This post is about binders for the putative cap-binding subunit of translation initiation factor 4F from Ixodes; the sequence used may be a single domain of it.

Target sequence: MADSDGDGFEDATQVQINHTDHDGFADLQVDFAEEISVPLQTKWTFWVDKTESRGISAAQYEANLKKIYTVNTVQGFWAVFNNIPDVAELKLRYTYHLMRGDRRPLWEDAGNRRGGTWRVKCSKRDSPLVWKELLLAAIGEQFTEDVAQGDEVCGVSVCVRDKDDILQIWNVDSRLSEGSTVLSKAHRLLPNVSFLAEFYKREYGLLCDFRASTL

Starting binder, a 65-residue minibinder: MSEWKELLFKALRDNFPFDDEEFREEFEEYRKAFLKALESGSDEDYEDILAELEESYRRVLFLLR

Predicted structure:
Amino acid sequence: MADSDGDGFEDATQVQINHTDHDGFADLQVDFAEEISVPLQTKWTFWVDKTESRGISAAQYEANLKKIYTVNTVQGFWAVFNNIPDVAELKLRYTYHLMRGDRRPLWEDAGNRRGGTWRVKCSKRDSPLVWKELLLAAIGEQFTEDVAQGDEVCGVSVCVRDKDDILQIWNVDSRLSEGSTVLSKAHRLLPNVSFLAEFYKREYGLLCDFRASTL
Amino acid sequence: MSEWKELLFKALRDNFPFDDEEFREEFEEYRKAFLKALESGSDEDYEDILAELEESYRRVLFLLR
């Protein structure tokens, strides 16, 4: 579907110079910025939503979901991350998402229906750090060996709640979540954070394996 | 895990270009405006702040050249 480079194909078609191994408009490849930019494996899109309403329609839920920006380089990621409010500044019931490609953080979308989320609960003091570290691991492709073949981490979310916050790591196939080491990897990346609870939630079928992070 | 993924992860952690105090102050003002627009519930205010994000994003990338 979408080409991963996102260089934007303009027409003008440039084939005489460089063969079209890319979908791309070749003239932009000579930009100096591309030589110093570090590409991400895929594009990733930031989203924000308001999750305060219960019992709202799917259309109303979609209306509360707002796209922020799509990034495809290390530099682009930081340019956006540093320009949006920190998790600690968000009011109750707001949620940030960073989703792979153009994926929307909507459970009813066909691409998400068979997936689910690993969820961890952490203090409000820790949630900004956990959010950042999980984002870096996701866009840095650090979970590749922690999921089963055929599965993929496709998003990370941070949900601001009343007492403690909830971090979510999305995968594409909930049937492949059993036996994964995604949460073990998260613990290794965040050794000084106390995860107050952790579990997996299927988006379809509503199967949850709750594991409290009890001391 | 492939070596290029480890290099990517390391590059992400090197905290690319935003330790500069000048950028930090500008980002702080923008983030306050972003939060205000988000809390207003106004789609027009949100679109305005997103246009400012896009402009700021392009300026940051220009400075990184």
């Amino acid at each position: 579907m979408a080409d991963s480079d996102g260089d934007g194909f303009e027409d003008a078609t440039q084939v005489q110079i460089n063969h079209t191994d890319h979908d791309g408009f070749a003239d932009l490849q000579v930009d100096f910025a591309e030589e110093i930019s570090v590409p991400l494996q895929t594009k990733w899109t930031f989203w924000v939503d308001k999750t305060e309403s219960r019992g709202i329609s799917a259309a109303q839920y979609e209306a509360n979901l707002k796209k922020i920006y799509t990034v495809n380089t290390v530099q682009g990621f930081w340019a956006v991350f540093n320009n949006i409010p920190d998790v600690a500044e968000l009011k109750l019931r707001y949620t940030y998402h960073l989703m792979r490609g153009d994926r929307r953080p909507l459970w009813e979308d066909a691409g998400n229906r068979r997936g689910g989320t690993w969820r961890v609960k952490c203090s409000k003091r820790d949630s900004p750090l956990v959010w950042k570290e999980l984002l870096l691991a996701a866009i840095g492709e650090q979970f590749t060996e922690d999921v089963a073949q055929g599965d993929e981490v496709c998003g990370v979310s941070v949900c601001v709640r009343d007492k403690d916050d909830i971090l979510q790591i999305w995968n594409v196939d909930s049937r492949l979540s059993e036996g994964s080491t995604v949460l073990s990897k998260a613990h290794r990346l965040l050794p000084n954070v106390s995860f107050l609870a952790e579990f997996y939630k299927r988006e379809y079928g509503l199967l949850c394996d709750f594991r409290a992070s009890t001391l | 895990m492939s070596e290029w993924k480890e290099l990517l992860f390391k590059a992400l952690r090197d905290n690319f270009p935003f330790d500069d105090e000048e950028f930090r102050e500008e980002f702080e003002e923008y983030r306050k405006a972003f939060l205000k627009a988000l809390e207003s519930g106004s789609d027009e205010d949100y679109e305005d702040i997103l246009a400012e994000l896009e402009e700021s994003y392009r300026r940051v990338l220009f400075l990184l050249r």

Every structure and every binding effect described here is a computed estimate, not a measurement, and would need experiments to confirm it.

Q: What is the impact on binding strength of two mutations made together in the starting binder, F to A at position 34 in helix 2 and G to S at position 41 in the loop that follows?

A: Predicted binding strength decreases, and by a large margin, so the starting binder remains the running best. In that binder, F34 packs against I68, I84 and P85 of the target, while G41 has no steady contact with it. With both mutations in place, the model no longer settles on a reliable way for the two proteins to fit together. Alanine is far smaller than phenylalanine, so a poorly filled greasy patch is a plausible cause, but the design can't separate that from any effect of S41.

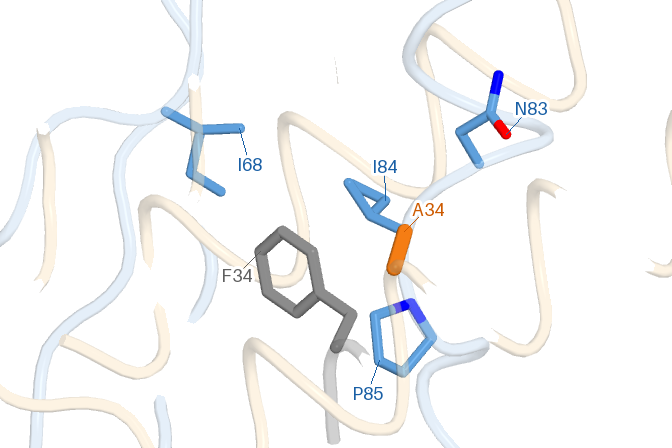
F to A at position 34, laid onto the earlier design's pose, with the old side chain gray, the new one orange and target residues I68, N83, I84 and P85 blue. Throughout, dashed lines are the polar contacts of just the one model drawn; the text goes by what most predictions agree on, which may be fewer bonds.

Q: For a short answer, what is the expected effect on binding of R to K at position 31, in helix 2?

A: It is expected to have essentially no effect, and the mutation is not carried forward. R31 uses its side chain to hydrogen-bond to the backbone of the target's N82, and it also lies against N83, I84 and P85. K31 gives up the hydrogen bond but keeps all three packing contacts. Elsewhere, the binder's L8 picks up a contact with the target's L40. Lysine is also long and positively charged, which probably explains why the swap is tolerated.

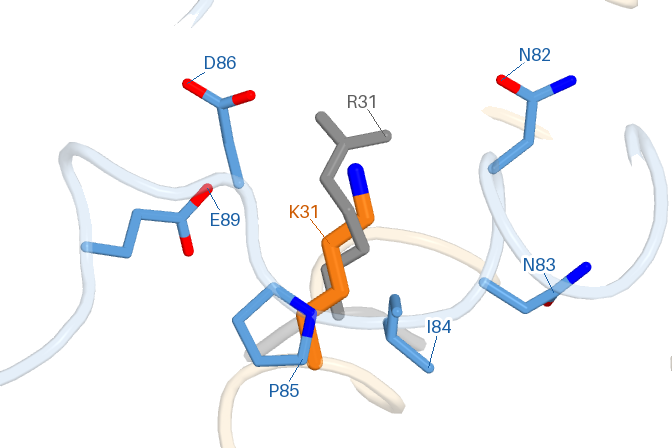
R to K at position 31, drawn with target residues N82, N83, I84, P85, D86 and E89.

Q: Following N to G at position 15, near the end of helix 1, how does the binder compare with the running best?

A: It is predicted to bind much worse, so N15 stays. The contacts offer little explanation, because N15 only grazes the target's W78 to begin with. Even so, the model loses its confident placement of the binder once glycine is there. Glycine is the most flexible residue, so the mutation may loosen the end of the helix rather than remove anything important from the interface.

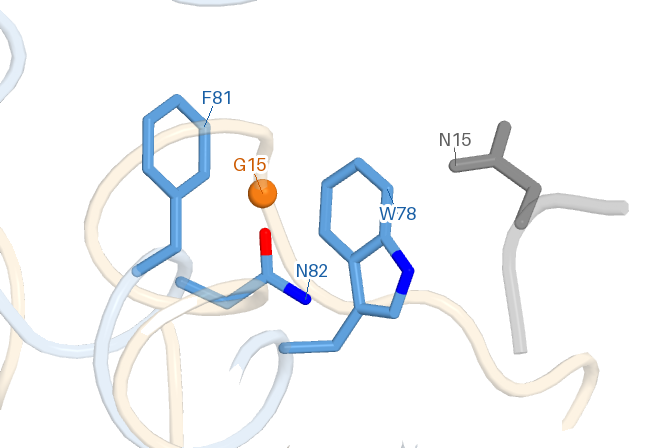
N to G at position 15, laid onto the earlier design's pose, with target residues W78, F81 and N82.

Q: What is the expected binding outcome of E to K at position 29, in helix 2, relative to the running best?

A: Binding is likely improved, and K29 is carried into the new running best. No target contact accounts for this: neither the glutamate nor the lysine touches the target steadily. One possible reason lies within the binder, where position 29 belongs to a stretch of helix 2 crowded with glutamates. Swapping a negative charge for a positive one may ease repulsion there, though the model doesn't show that directly.

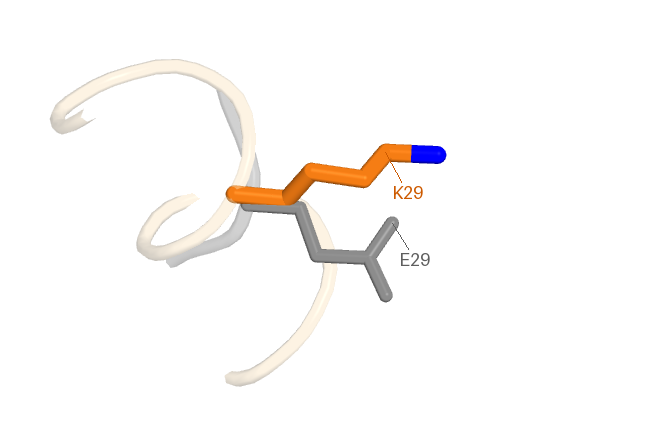
E to K at position 29, where no target residue is close enough to be drawn.

Q: True or false: compared with the running best, F to Y at position 9, in helix 1, changes binding to the target very little?

A: True, according to the prediction, and F9 is kept for now. F9 packs on L136, Q142 and L189 of the target. Y9 holds on to L136 and Q142 but drops L189. Tyrosine keeps the aromatic ring and adds a polar hydroxyl, so the similar result suggests that the ring matters more here than a purely greasy surface.

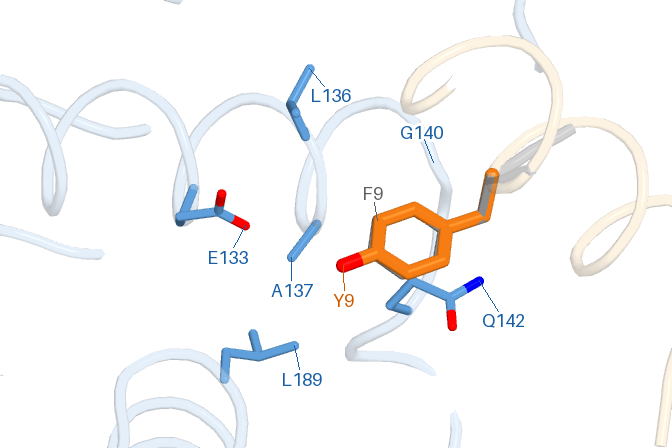
F to Y at position 9, drawn with target residues E133, L136, A137, G140, Q142 and L189.

Q: What does R to Y at position 31, in helix 2, do to the binding strength of this binder?

A: Predicted binding strength falls sharply, and R31 stays in the running best. There, the arginine side chain hydrogen-bonds to the backbone of the target's N82 and I84 and packs on I84 and P85. With tyrosine, no dependable pose remains in which to look for those contacts. Lysine was tolerated at this same position, so the likely problem is the loss of a long, positively charged side chain, which an uncharged aromatic one doesn't replace.

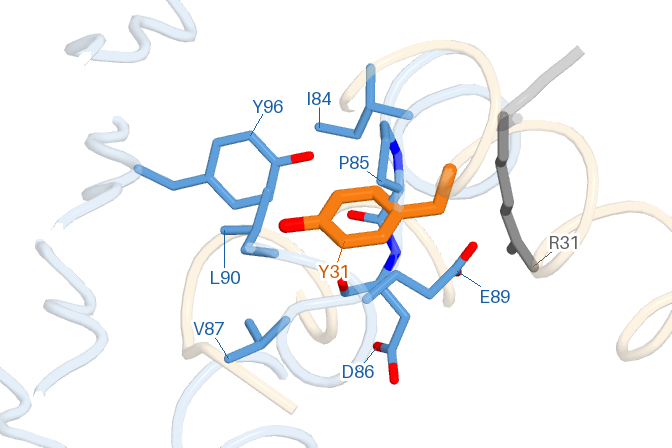
R to Y at position 31, laid onto the earlier design's pose, with target residues I84, P85, D86, V87, E89, L90 and Y96.

Q: What is the expected effect on binding of K to V at position 5, early in helix 1?

A: It is expected to diminish binding severely, and the mutation is dropped. K5 lies against E141 of the target and hydrogen-bonds to T144, while its backbone hydrogen-bonds to Q142. The valine version yields no trustworthy placement on the target. Lysine's positive charge suits the negatively charged E141, and valine is short and uncharged, so losing that match is a reasonable explanation.

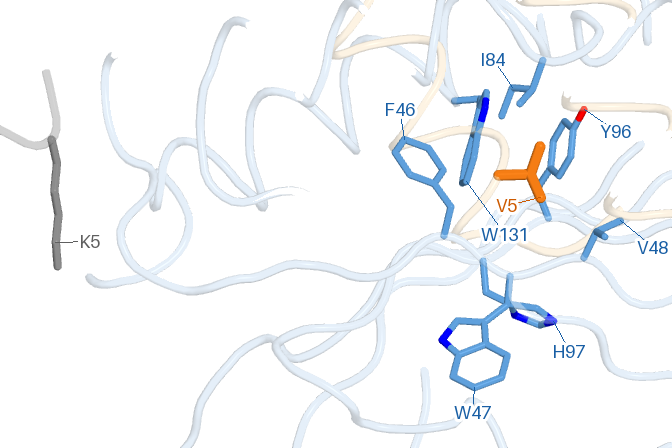
K to V at position 5, laid onto the earlier design's pose, with target residues F46, W47, V48, I84, Y96, H97 and W131.

Q: How does the binder compare with the running best after L to F at position 8, also in helix 1?

A: It is predicted to bind far worse, so L8 stays. The leucine packs on G140 of the target. Phenylalanine is greasy too, but the model can't find a convincing pose with it. Since the hydrophobic character is kept and the size goes up, the simplest inference is that this spot has little room for a bulkier side chain.

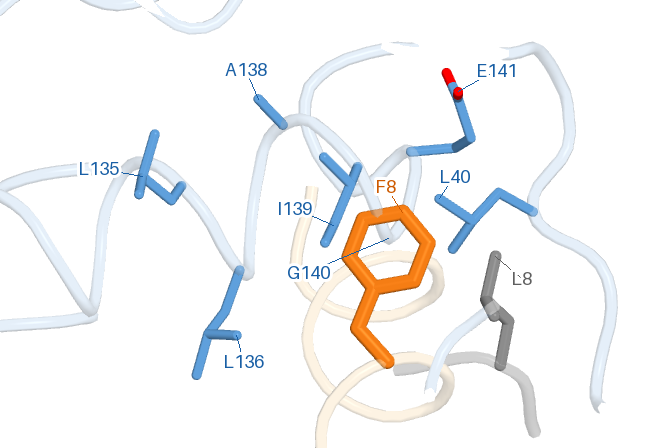
L to F at position 8, laid onto the earlier design's pose, with target residues L40, L135, L136, A138, I139, G140 and E141.

Q: What is the expected outcome, relative to the running best, of W to Q at position 4 in helix 1 combined with E to D at position 39 in helix 2?

A: Binding is likely impaired, and neither mutation is kept. W4 packs on the target's Q41, and Q4 has no steady contact at all. D39, by contrast, keeps both the packing and the salt bridge that E39 has with K91, and adds a hydrogen bond to Y94. The whole binder also shifts its position on the target. The contact lost at position 4 is the more visible cost, but with two mutations and a moved pose, the blame can't be assigned.

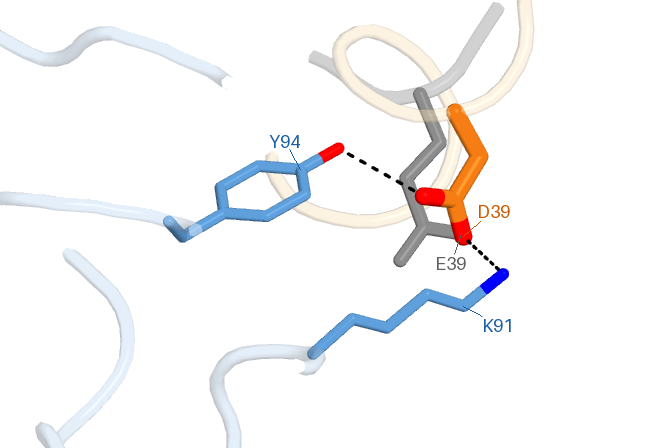
E to D at position 39, drawn with target residues K91 and Y94.

Q: True or false: K to E at position 5 together with L to M at position 12, both in helix 1, changes binding very little compared with the running best?

A: False; predicted binding deteriorates badly, and both original residues stay. K5 sits against the target's E141 and hydrogen-bonds to T144, with a further hydrogen bond from its backbone to Q142. L12 packs on V74, L136 and I139, and its backbone hydrogen-bonds to W78. The double mutant has no reliable pose. A glutamate facing E141 would set two negative charges against each other, which is a likely handicap, but the share due to M12 is unknown.

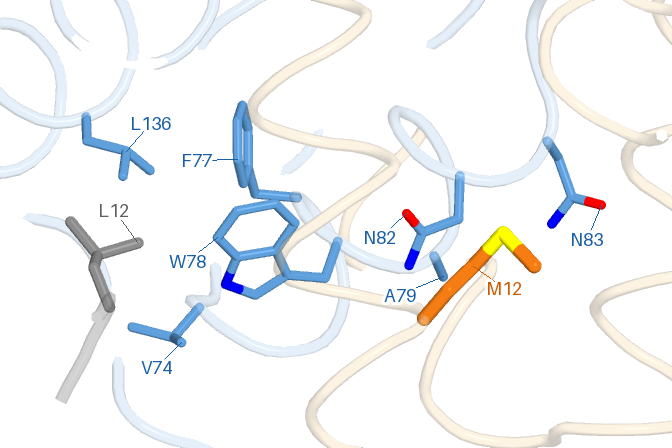
L to M at position 12, laid onto the earlier design's pose, with target residues V74, F77, W78, A79, N82, N83 and L136.

Q: What is the impact on binding strength of R to Q at position 13, in helix 1?

A: Predicted binding strength drops by a large amount, and R13 is retained. Its known job is a salt bridge with E133 of the target. Glutamine is polar but carries no charge, so it can't form that salt bridge, and the modelled complex loses its definite arrangement. The inference is that the positive charge itself is needed here, not just a polar side chain.

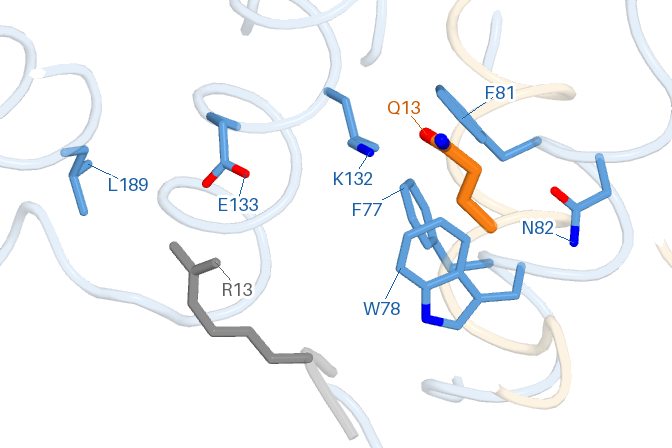
R to Q at position 13, laid onto the earlier design's pose, with target residues F77, W78, F81, N82, K132, E133 and L189.

Q: What effect on binding is expected from L to Q at position 53, in helix 3?

A: It is expected to diminish binding greatly, so L53 remains. The leucine packs on the target's N83, and the glutamine design has no pose that can be trusted. Glutamine is close to leucine in size but polar, which suggests that this position prefers a hydrophobic side chain, even though its listed partner is an asparagine.

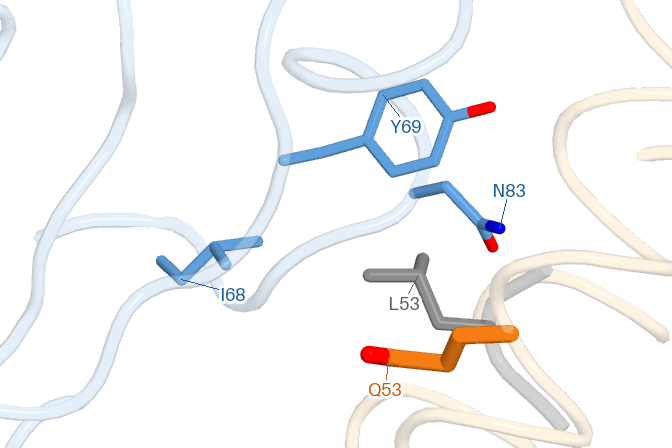
L to Q at position 53, drawn with target residues I68, Y69 and N83.

Q: Following Y to N at position 30, in helix 2, how does the binder compare with the running best in its binding to the target?

A: It is predicted to bind better, and N30 joins K29 in the new running best. Y30 packs on the target's N83. N30 meets the same residue with a hydrogen bond instead. Asparagine is smaller and more polar than tyrosine, and a polar partner for a polar target residue is a plausible source of the gain.

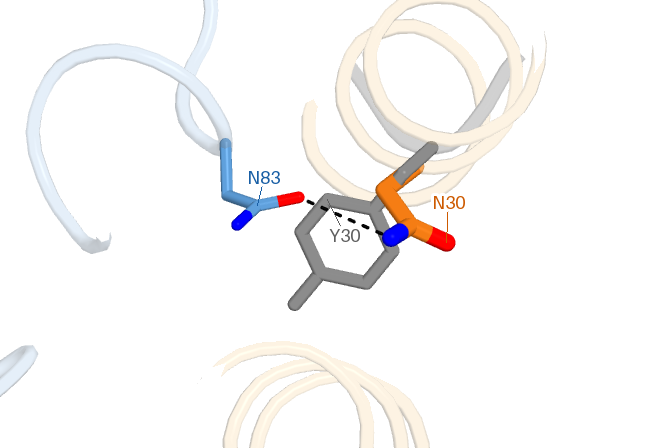
Y to N at position 30, drawn with target residue N83.

Q: What is the expected binding outcome of F to V at position 34, in helix 2, relative to the running best?

A: Binding is likely impaired, and F34 stays. The phenylalanine packs on I68, I84 and P85 of the target, whereas valine reaches only P85. Some neighbours rearrange: R13 gains a contact with L136, and Y57 exchanges G76 for N83, while L53 loses N83. Valine is hydrophobic but smaller, so the likely reason is that it covers too little of this greasy patch.

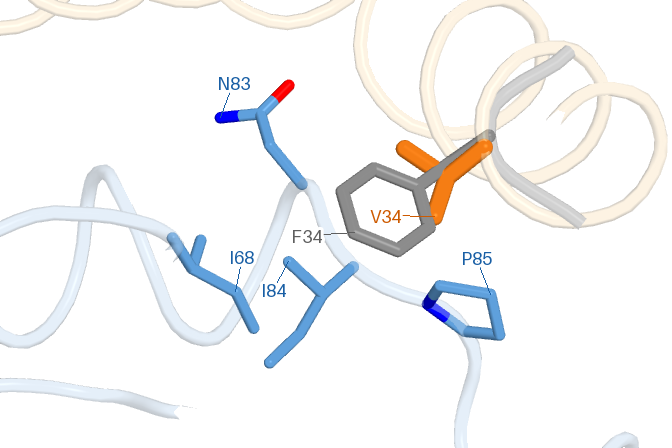
F to V at position 34, drawn with target residues I68, N83, I84 and P85.

Q: True or false: F to Y at position 9 in helix 1, combined with Y to E at position 57 in helix 3, changes binding very little compared with the running best?

A: False; predicted binding improves, and both mutations are carried forward. Y9 keeps L136 and Q142 of the target but loses A137 and L189. E57 keeps Y69, G76 and A79, loses V80 and gains a hydrogen bond to Y69. L8 also reaches L40 and L53 reaches Y69, while L38 loses its backbone hydrogen bond to Y94. The mutation at position 9 looked neutral when tried alone in an earlier background, so E57 may be the larger contributor, though this design doesn't isolate it.

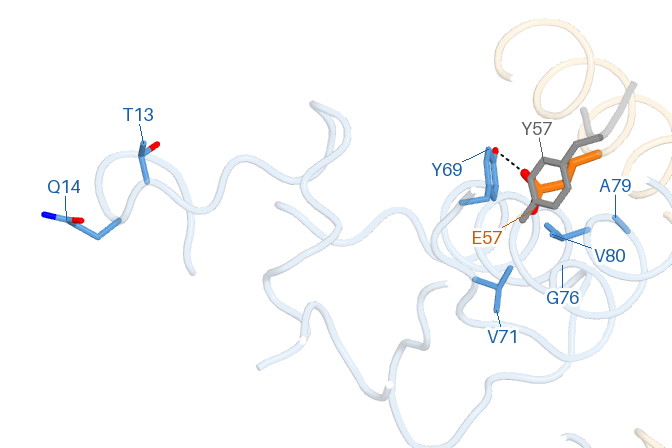
Y to E at position 57, drawn with target residues T13, Q14, Y69, V71, G76, A79 and V80.

Q: What happens to binding strength when position 9 goes from Y back to F and position 34 goes from F to Y?

A: Predicted binding strength decreases by a large margin, so Y9 and F34 both stay. The contacts don't explain it. F9 regains A137 and L189 of the target, Y34 keeps I68, I84 and P85, and L38 recovers its backbone hydrogen bond to Y94. One possibility is that tyrosine's hydroxyl is unwelcome in the greasy surroundings of position 34, but the two mutations came together and neither can be singled out.

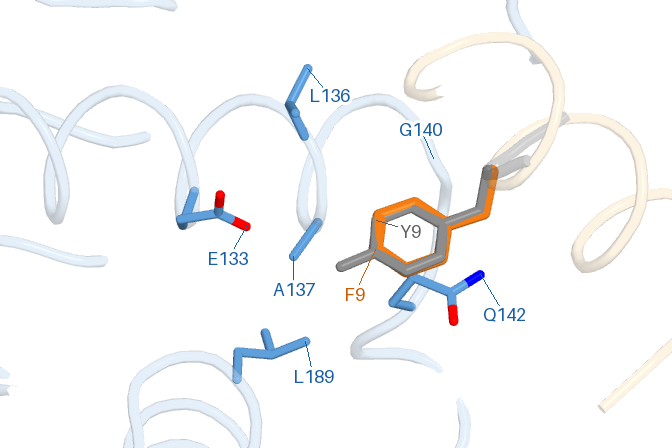
Y to F at position 9, drawn with target residues E133, L136, A137, G140, Q142 and L189.

Q: What is the expected effect on binding of L to I at position 53, in helix 3?

A: It is expected to enhance binding, and I53 enters the running best. L53 packs on Y69, V80 and N83 of the target, while I53 keeps only N83. L38 regains its backbone hydrogen bond to Y94. Fewer contacts at the mutated position don't obviously add up to a gain, so the improvement is only partly accounted for. What is clear is that isoleucine preserves the hydrophobic character that glutamine lacked here.

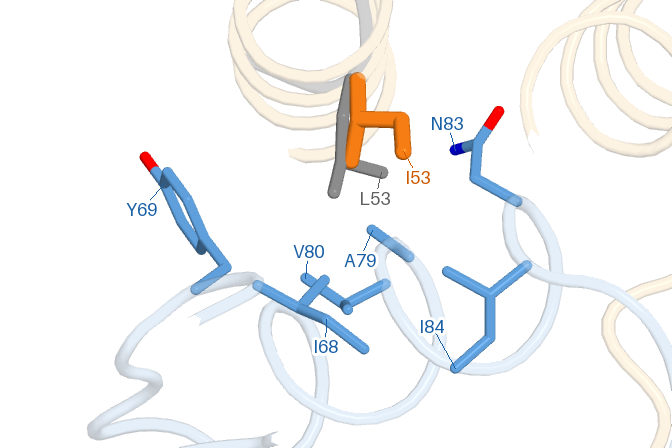
L to I at position 53, drawn with target residues I68, Y69, A79, V80, N83 and I84.

Q: After E to K at position 57, in helix 3, how does the binder compare with the running best?

A: It is predicted to bind comparably, and E57 is kept. E57 hydrogen-bonds to the target's Y69 and packs on Y69, G76 and A79. K57 loses that hydrogen bond and the G76 contact, but the neighbouring E54 now hydrogen-bonds to Y69. That substitution may offset the loss, and it suggests that the sign of the charge at position 57 matters little.

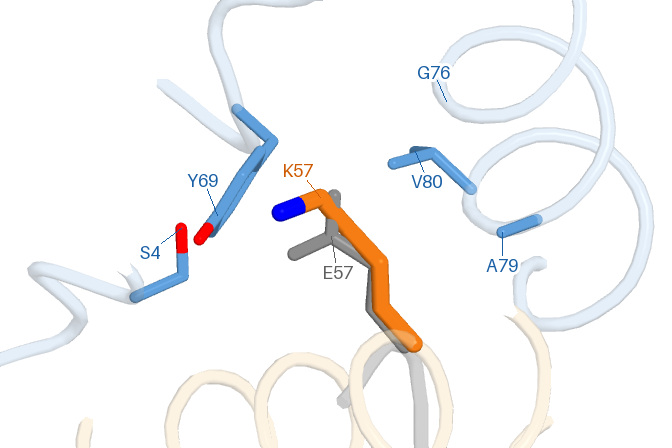
E to K at position 57, drawn with target residues S4, Y69, G76, A79 and V80.

Q: Which design comes out best overall?

A: The one that combines Y9, K29, N30, I53 and E57. It is predicted to bind far better than the starting binder, with a confidently modelled interface.

Final binder: MSEWKELLYKALRDNFPFDDEEFREEFEKNRKAFLKALESGSDEDYEDILAEIEESERRVLFLLR

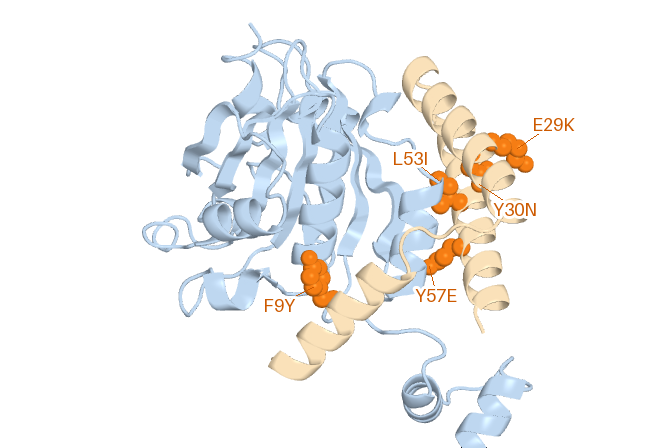
The whole final complex, with the target in pale blue, the binder in pale orange and the side chains that differ from the start as orange spheres.

Q: So what does this target want from a binder?

A: The predictions favor a positively charged edge on helix 1, a greasy center on helix 2 and a mixed surface on helix 3.

On helix 1, lysine at position 5 and arginine at position 13 face the target's acidic E141 and E133. Neutral replacements at either position are predicted to be very costly, and so is the design that puts a negative charge at position 5, although it also changed L12. Position 8 favors leucine over the bulkier phenylalanine. Position 9 accepts either aromatic residue when changed alone. Glycine at position 15 is best avoided, even though N15 touches the target very little.

On helix 2, position 34 wants a full-sized phenylalanine against I68, I84 and P85. Valine there is predicted to be worse, and the alanine and tyrosine designs also fare badly, though each carried a second mutation. Position 31 needs a long, positively charged side chain: arginine and lysine look equivalent, and tyrosine does not work. Asparagine at position 30 suits the target's N83. Lysine at position 29 helps for reasons the contacts don't reveal.

On helix 3, position 53 should stay hydrophobic, with isoleucine favored over leucine and glutamine avoided. Position 57, near Y69, gets along with a charged side chain of either sign, though the gain from glutamate was seen only alongside Y9.

Some questions stay open. The W4 and E39 mutations were tried only as a pair, so their separate effects are unknown. L35, L38, D43, Y46 and L50 contact the target in both the starting and final models, but none was mutated, so their importance is inferred from contacts alone.